# Designing a minibinder against a MarR family regulator

Our target was a DNA-binding transcriptional regulator of the MarR family, from Bradyrhizobium.

Target sequence: MPETAARDDVKGQELQLGLHGQRLGFRVRRLHHLLSQRVVEAFAPYGLRPGSLTMMVLISANPGYSQVELSRIGNLDKSAIVTIVDDLETRGLAIRGRSSSDRRRNSLFLTAQGEKLMKEMHQLAMATEQPLRDGLSPEEFDQLFELLEKARALVATAS

Starting minibinder: MSEAQEFFGYNIKHNEAMPYYLKFKEILKDFYEKNKENFTKEMLRNFIRDFLKEKKGEIPTLTSEEELEKFIEMFLDFIEIDYPEIINQ

Structure prediction before any mutation:
Amino acid sequence: MPETAARDDVKGQELQLGLHGQRLGFRVRRLHHLLSQRVVEAFAPYGLRPGSLTMMVLISANPGYSQVELSRIGNLDKSAIVTIVDDLETRGLAIRGRSSSDRRRNSLFLTAQGEKLMKEMHQLAMATEQPLRDGLSPEEFDQLFELLEKARALVATAS
Amino acid sequence: MSEAQEFFGYNIKHNEAMPYYLKFKEILKDFYEKNKENFTKEMLRNFIRDFLKEKKGEIPTLTSEEELEKFIEMFLDFIEIDYPEIINQ
């Protein structure tokens, strides 16, 4: 493989990747890891449990589904969901409809406050990607976005 | 398994692990330096296990030995990215 200007540009800071540098999967995993750290740091001031934004997104997209139904459909750990949903309810971000004595079977909805916070946190998560938007041209960013989705689809359909 | 099931399941567990991994990083370098001359991957795995067991009550999905091993593997994956020199000895 030809050497890239990127290695020369970050001399002294770039860790030698060895054979892993040839693997697209490793590079994707590394980028994901770096972005995830930024998101965790960005969300720290909210004091929410890990997974709270994802749960609010899930409830918002599937209003009226119960905790049991969301767990089954999403293949989610039951104990994690219980803890997160209870916390969201305590904070006034989600509510349960009272259709069953088993709280896990009651319908779930975000409150107006929950919808607002979910959208705010989503925008904050989007903002953590600003280094990519600053360092890539608009064309490069759009192409990266498109190619990542194409790659996902190709792998998902491979026999 | 549907794409929605796979996506939401992975996202929740990964998000749950990352904050604890960041706390773990605070003690990892000291552990490595103290054990550097005889360091093995199994020593690292046991160190991660001990850390996670100490945090068990704080991690809702950490309910079994199987789940513990999954979290250990996630930590090892994160370490390979952040500190490959520790993993690739």

Every structure and every verdict on binding here came from computation, and none from experiment.

## 1. D77Q and D82L

We began with D77Q and D82L, and the predicted effect was negative. Both sites lay in the binder's third helix, where Asp82 had rested against target His33 and hydrogen-bonded to it, while the binder's Asp77 had grazed target Arg29. The candidate could not be placed reliably, so its contacts were unknown. Removing two acids near an arginine and a histidine plausibly cost polar attraction. The starting design remained the template, the best so far, on which the next candidate was built.

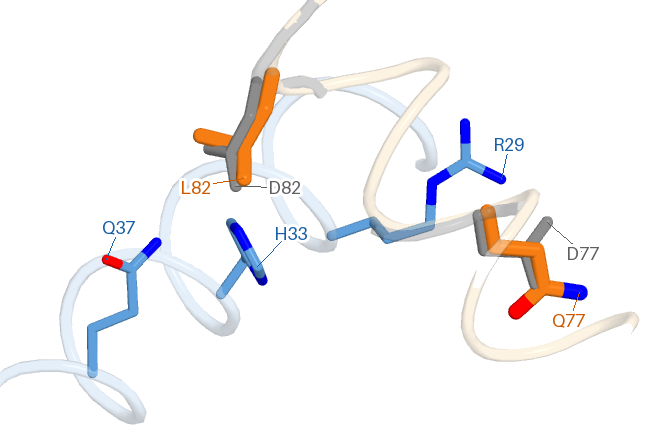
D77Q and D82L, laid onto the earlier pose near target Arg29, His33 and Gln37, with old side chains gray, new ones orange and target residues blue. These views use one predicted model apiece and draw its polar contacts as dashes; the description keeps to bonds found in a majority of the models.

## 2. E16L

E16L, in the first helix, was predicted to be harmless. The binder's Glu16 had only brushed target Pro50 and Ala80, whereas leucine settled against Pro50. Meanwhile, binder Met18 lost contact with target Gln37. The gain and the loss may have cancelled, and the template stayed as it was.

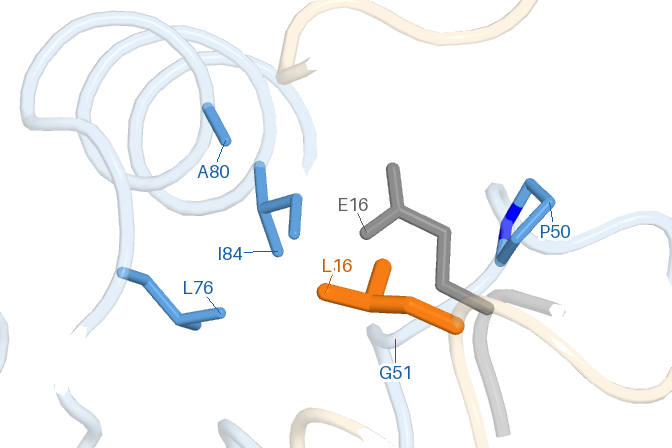
E16L beside target Pro50, Gly51, Leu76, Ala80 and Ile84.

## 3. E6A and P60V

Together, E6A and P60V were predicted to strengthen binding greatly. In a binder loop, Pro60 had leaned on target Ala80 and Thr83 and made a backbone hydrogen bond to Ser79. Valine gave up that bond but kept the packing and also reached target Ile84, a natural partner for a branched hydrocarbon. In the first helix, Ala6 skimmed target Ile73, where glutamate had found no lasting partner.

Elsewhere, binder Lys13 met target Leu76, binder Met18 met target Ser36, and binder Thr63 hydrogen-bonded to target Asp77. Valine's wider reach was a tempting explanation, but neither substitution was tested alone. Both entered the template.

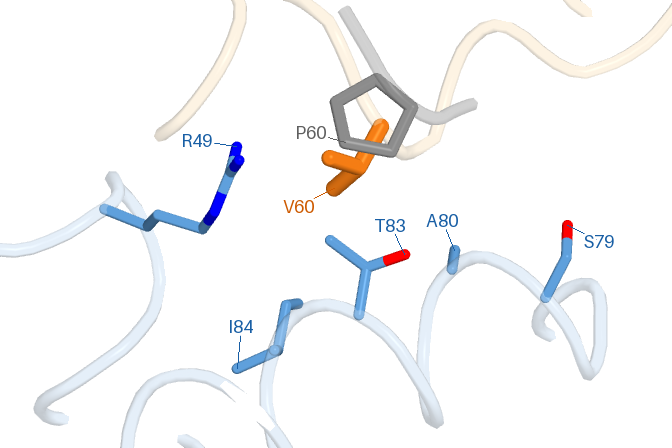
P60V among target Arg49, Ser79, Ala80, Thr83 and Ile84.

## 4. F8Y and N11E

The candidate carrying F8Y and N11E was a poorer predicted binder than the template. In the first helix, Tyr8 lay against target Thr54 and Leu58, as phenylalanine had. Glu11 touched Thr54 without the hydrogen bond that asparagine had made. Binder Gly9 gained a backbone hydrogen bond with target Gly74, while binder Lys13 left target Leu76. A hydroxyl or a charge may have been costly to bury on this largely nonpolar patch. Neither substitution was kept.

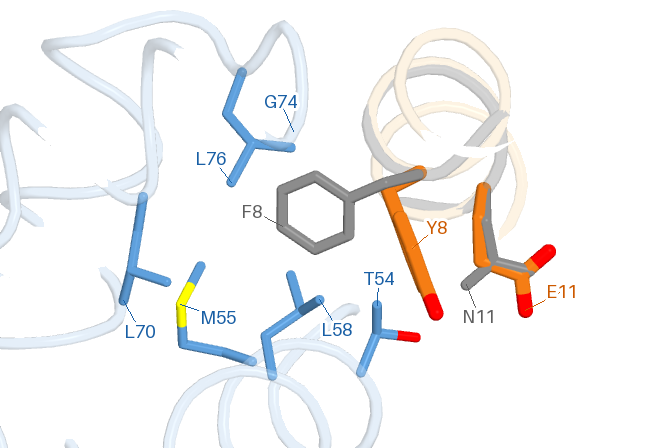
F8Y and N11E near target Thr54, Met55, Leu58, Gly74 and Leu76.

## 5. F8K and P84E

With F8K and P84E, the predicted effect was strongly negative. The binder's Phe8 had covered target Thr54 and Leu58, while its loop residue Pro84 had made no consistent contact. No trustworthy arrangement emerged for the new complex. Putting charged lysine in place of a hydrophobic ring was the likelier culprit, although losing proline could also have loosened the binder. The template stood.

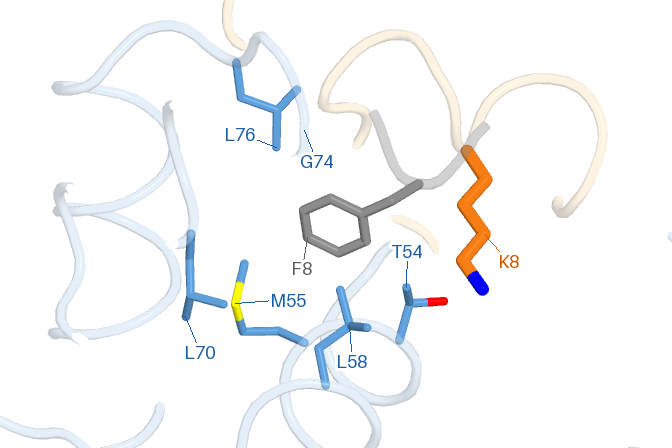
F8K, superimposed on the earlier pose, near target Thr54, Met55, Leu58, Leu70 and Leu76.

## 6. A6F and K25L

A6F and K25L left predicted binding about where it was. In the binder's first helix, Ala6 had been in glancing contact with target Ile73, and Lys25 with target Gln37. Neither replacement engaged the target steadily. The added hydrophobic surface apparently had nothing to cover, and the pair was set aside.

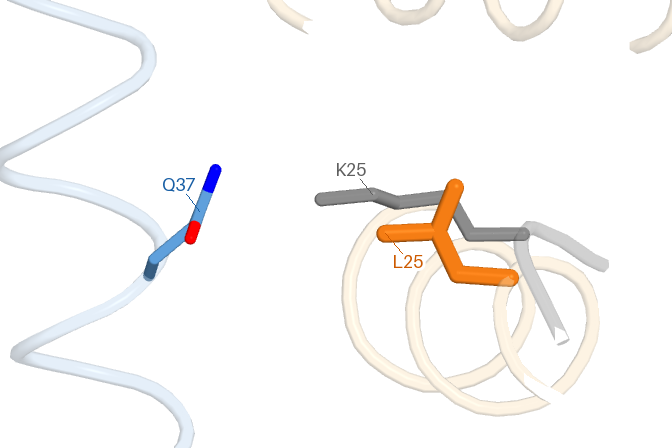
K25L beside target Gln37.

## 7. G9A and N11P

The substitutions G9A and N11P were predicted to be very harmful. Like glycine before it, binder Ala9 only grazed the target loop at Gly74 and Leu76, now brushing Asn75 too. Pro11 lost asparagine's hydrogen bond to target Thr54, though binder Tyr10 gained contact with target His32. Proline lacks the backbone hydrogen that a helix needs, so it may have distorted the first helix; alanine's methyl may also have crowded the loop. Both were dropped.

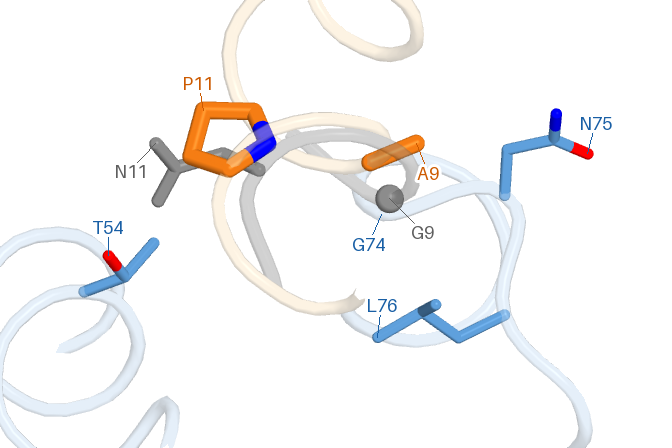
G9A and N11P with target Thr54, Gly74, Asn75 and Leu76.

## 8. E16Q and F78I

Combining E16Q with F78I gave a much poorer predicted binder. Binder Gln16 hydrogen-bonded to the backbone of target Pro50, against which glutamate had simply rested. In the third helix, Ile78 still touched target His33, as phenylalanine had, but binder Ile81 no longer did. A flat ring may have suited the histidine better than a branched chain, although these modest shifts did not fully explain so large a decline. The template was retained.

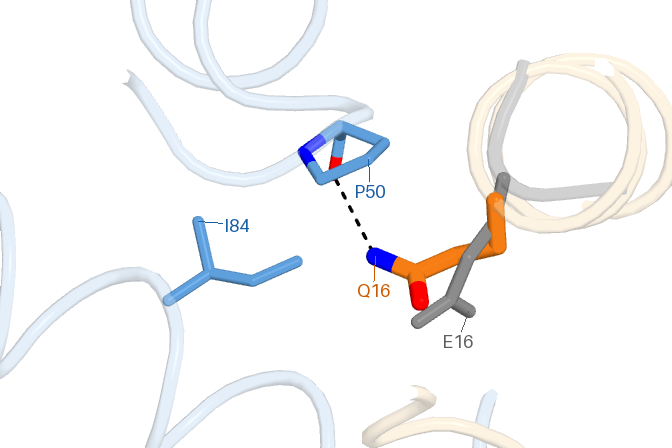
E16Q near target Pro50 and Ile84.

## 9. N11Q

On its own, N11Q was predicted to be helpful. The binder's Asn11 had hydrogen-bonded to target Thr54; glutamine, one carbon longer, packed against it instead. Binder Gly9 now formed a backbone-to-backbone hydrogen bond with target Gly74, and the backbone of binder Glu58 bonded to target Arg49.

Perhaps the longer side chain let the helix seat differently. Glutamate in candidate 4 had shown the same packing and the same Gly9 bond, so a neutral amide may have mattered, though F8Y clouded that comparison. Gln11 joined the template.

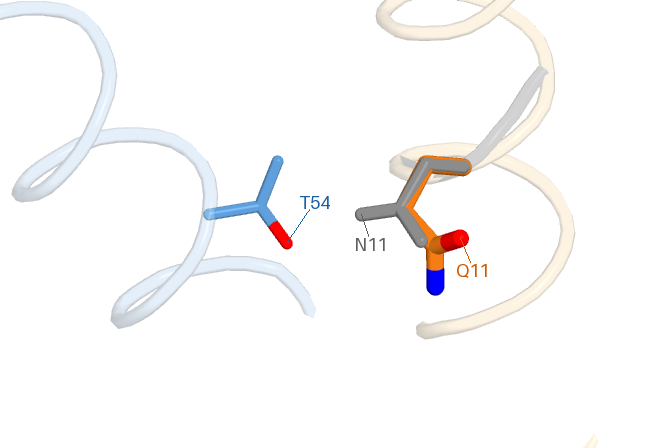
N11Q next to target Thr54.

## 10. F78E

F78E was predicted to weaken binding. The binder's Phe78 had lain against target His33, and glutamate kept that contact and even added a hydrogen bond. However, binder Met18 came away from His33, and binder Glu58 lost its bond to target Arg49. The new polar bond apparently could not repay the loss of a broad aromatic surface, so phenylalanine stayed.

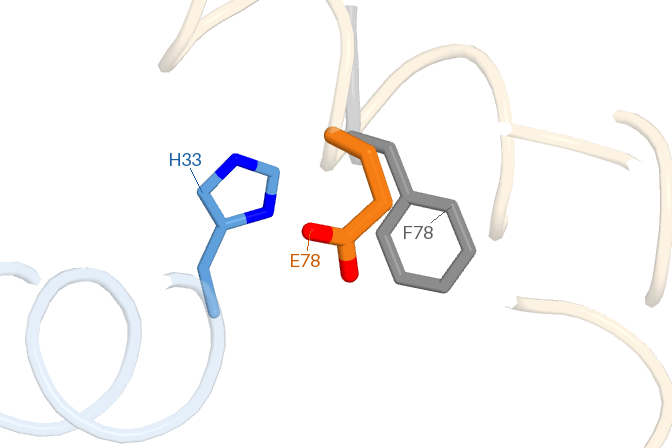
F78E next to target His33.

## 11. Y21L

For Y21L, in the first helix, the predicted effect was sharply negative. Tyrosine had pressed against target His33, which leucine scarcely reached. The losses extended to the binder's third helix: Ile81 and Asp82 stopped packing against His33, and Glu80 lost its salt bridge to target Arg29. A new hydrogen bond from binder Lys25 to His33 did not compensate. Tyr21 probably helped organize this whole cluster, and it remained in the template.

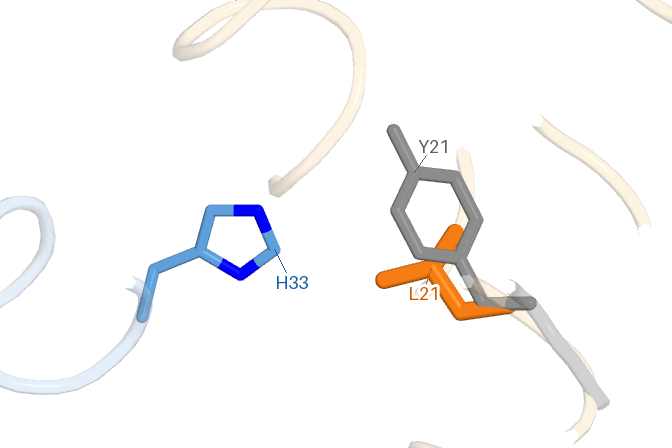
Y21L beside target His33.

## 12. N15L and P19A

N15L with P19A produced a better predicted binder. The binder's Asn15 had touched target Gly51 and hydrogen-bonded to Thr54. Leucine instead made light contact across target Ser36, Val39, Val40, Pro50, Gly51 and Thr54. Binder Ala19 kept proline's contact with Pro50 but not with Val40.

Elsewhere, binder Tyr10 reached target His32, binder His14 hydrogen-bonded to target Ser36, and binder Val60 met target Arg49, while binder Glu80 lost a hydrogen bond to target His20. Leucine and alanine both favor helices more than the residues they replaced, so a more regular first helix was a plausible cause. The pair was carried forward, with the credit shared.

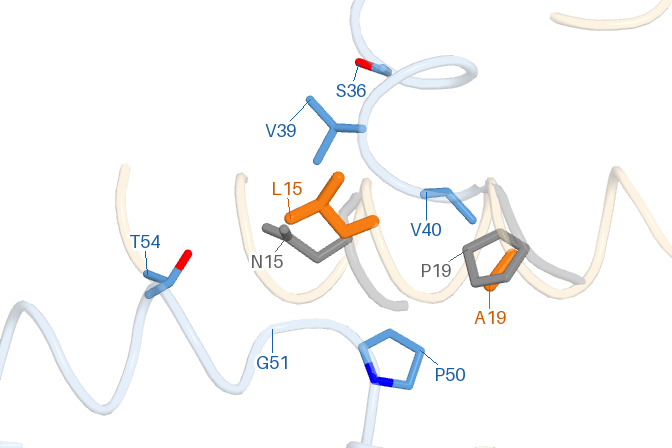
N15L and P19A facing target Ser36, Val39, Val40, Pro50, Gly51 and Thr54.

## 13. F78W and I81V

Two third-helix substitutions, F78W and I81V, were together predicted to be harmful. Tryptophan preserved phenylalanine's contact with target His33. Isoleucine had spanned target Arg29 and His33, but the shorter valine reached only the histidine, and binder Val60 also parted from target Arg49. Either lost reach at 81 or excess bulk at 78 could have been responsible. The template did not change.

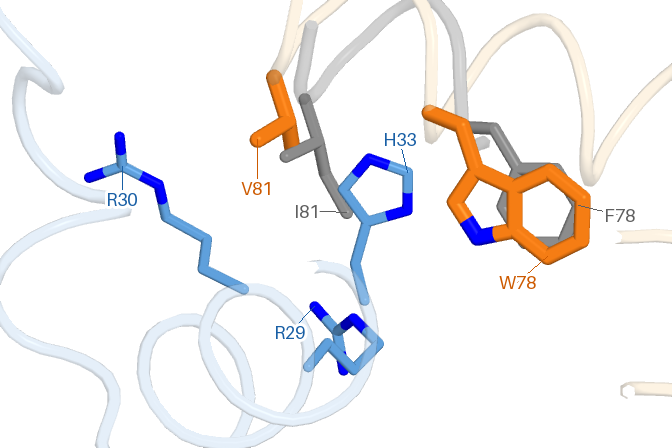
F78W and I81V near target Arg29, Arg30 and His33.

## 14. I12N and L15I

I12N and L15I were predicted to weaken binding severely. The binder's Ile12 had nestled among target Gly51, Thr54 and Leu76; asparagine retained only Leu76. Ile15 settled on target Pro50 in place of leucine's broad, light contacts. Binder Gln5 and Phe8 gained contacts along target residues Arg72 to Gly74, but binder Tyr10, Lys13 and His14 each lost an interaction. A polar residue in a hydrophobic site, perhaps with a less helix-friendly branch at 15, may have shifted the helix. Neither substitution was adopted.

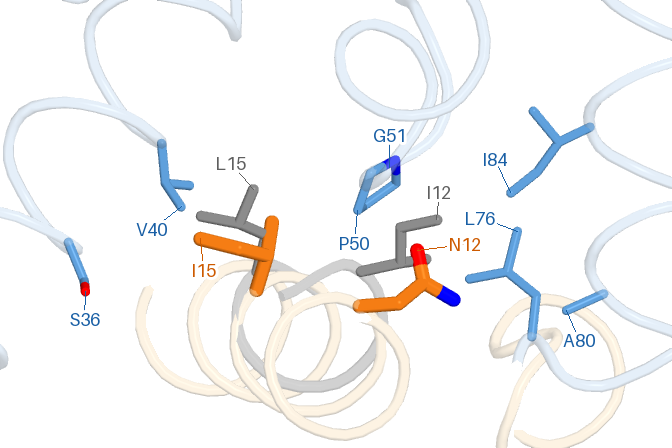
I12N and L15I among target Ser36, Val40, Pro50, Gly51 and Leu76.

## 15. A6T

The predicted effect of A6T was neutral. Binder Ala6 had skimmed target Ile73 and Asn75, and threonine sat more fully against Asn75, while binder Lys13 slipped off target Leu76. Along with the earlier phenylalanine, this suggested a tolerant position at the edge of the interface. The template kept alanine.

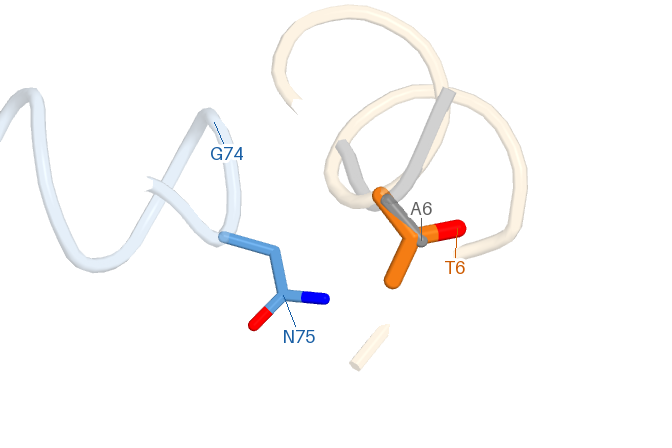
A6T beside target Gly74 and Asn75.

## 16. Q5L

Q5L was predicted to be harmless, with no real gain. Near the start of the binder's first helix, glutamine and leucine both rested on target Ile73. Glutamine's carbon chain may already have supplied what this contact needed, and it stayed in the template.

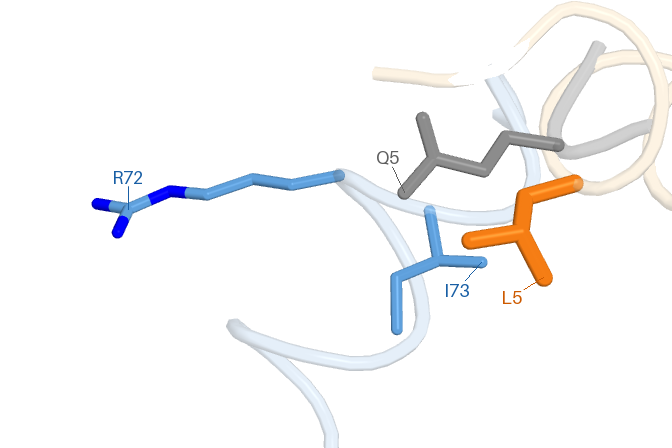
Q5L beside target Arg72 and Ile73.

## 17. E16R and M18L

E16R paired with M18L made a poorer predicted binder. Binder Arg16 kept glutamate's contact with target Pro50 and extended to target Ala80, which binder Thr61 now touched as well. The binder's Met18 had stretched across target His33, Ser36, Gln37 and Val40, but leucine missed His33. Binder Tyr10, Lys13 and His14 also lost interactions. Methionine's flexible length may have fitted this helix face better, although the charge reversal at 16 could have contributed. The pair was discarded.

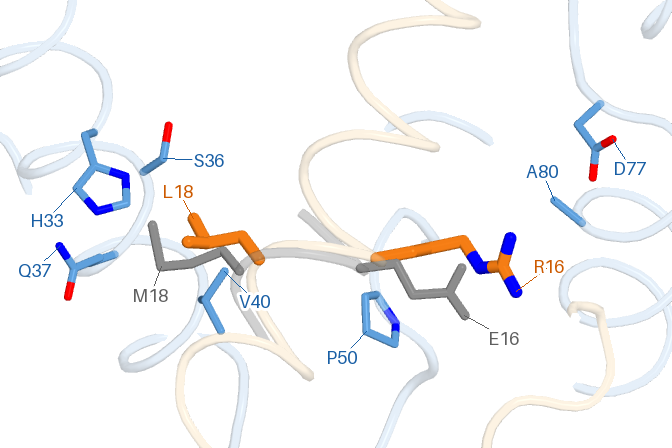
E16R and M18L with target His33, Ser36, Gln37, Val40, Pro50 and Ala80.

## 18. D82H

D82H had a negative predicted effect. In the binder's third helix, aspartate had both touched target His33 and hydrogen-bonded to it; histidine bonded to target Gln37 instead. Binder Tyr10 and His14 gained hydrogen bonds to target His32, and His14 reached His33, while binder Val60 lost target Arg49. A compact acid seemed the better partner for His33, consistent with candidate 1, and Asp82 was kept.

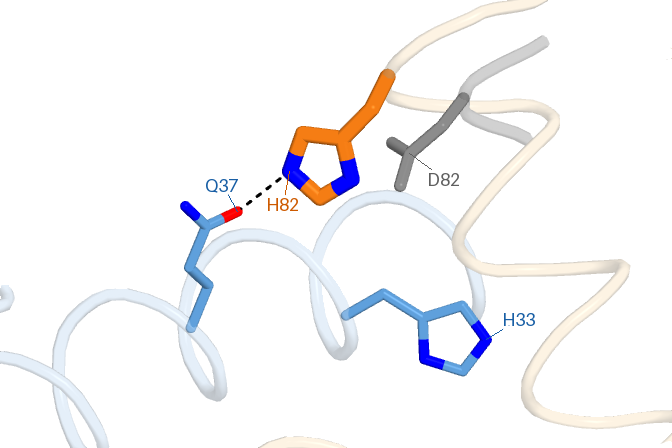
D82H near target His33 and Gln37.

## What the predictions favored

The best design was candidate 12, which carried E6A, P60V, N11Q, N15L and P19A. It was a far better predicted binder than the starting design, with a confidently modelled interface.

Final sequence: MSEAQAFFGYQIKHLEAMAYYLKFKEILKDFYEKNKENFTKEMLRNFIRDFLKEKKGEIVTLTSEEELEKFIEMFLDFIEIDYPEIINQ

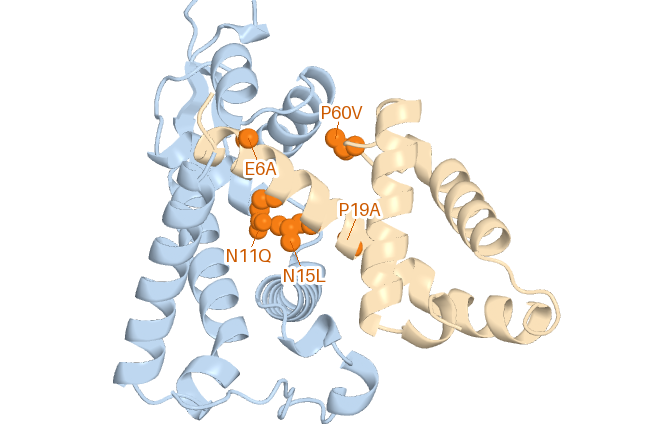
The whole final complex, with the target pale blue, the binder pale orange and the side chains that differ from the start as orange spheres.

So what did this target want? Around target Thr54, Leu58 and Leu76, the predictions favored hydrophobic Phe8 and Ile12 on the binder's first helix, with neutral Gln11 alongside and the helix-forming pair Leu15 and Ala19 further on. In the binder's loop they favored nonpolar Val60, introduced with Ala6, against target Ala80, Thr83 and Ile84.

Around target His33, they favored the binder's aromatic Tyr21 and Phe78 and its small acid Asp82, each supported by a single substitution. Evidence from pairs also pointed to flexible Met18 and hydrophobic Ile81. Nearby, the binder's Asp77 and Glu80 formed modelled salt bridges with target Arg29.

Binder positions 5, 6 and 25 tolerated the changes tried, as 16 tolerated leucine, without predicted benefit. The predictions argued against replacing the rings at 21 and 78 or the acid at 82 and, less certainly because those substitutions came in pairs, against polar groups at 8 or 12 and proline at 11. Above all, they favored preserving the packing around target His33, even when a substitution offered a new hydrogen bond in exchange.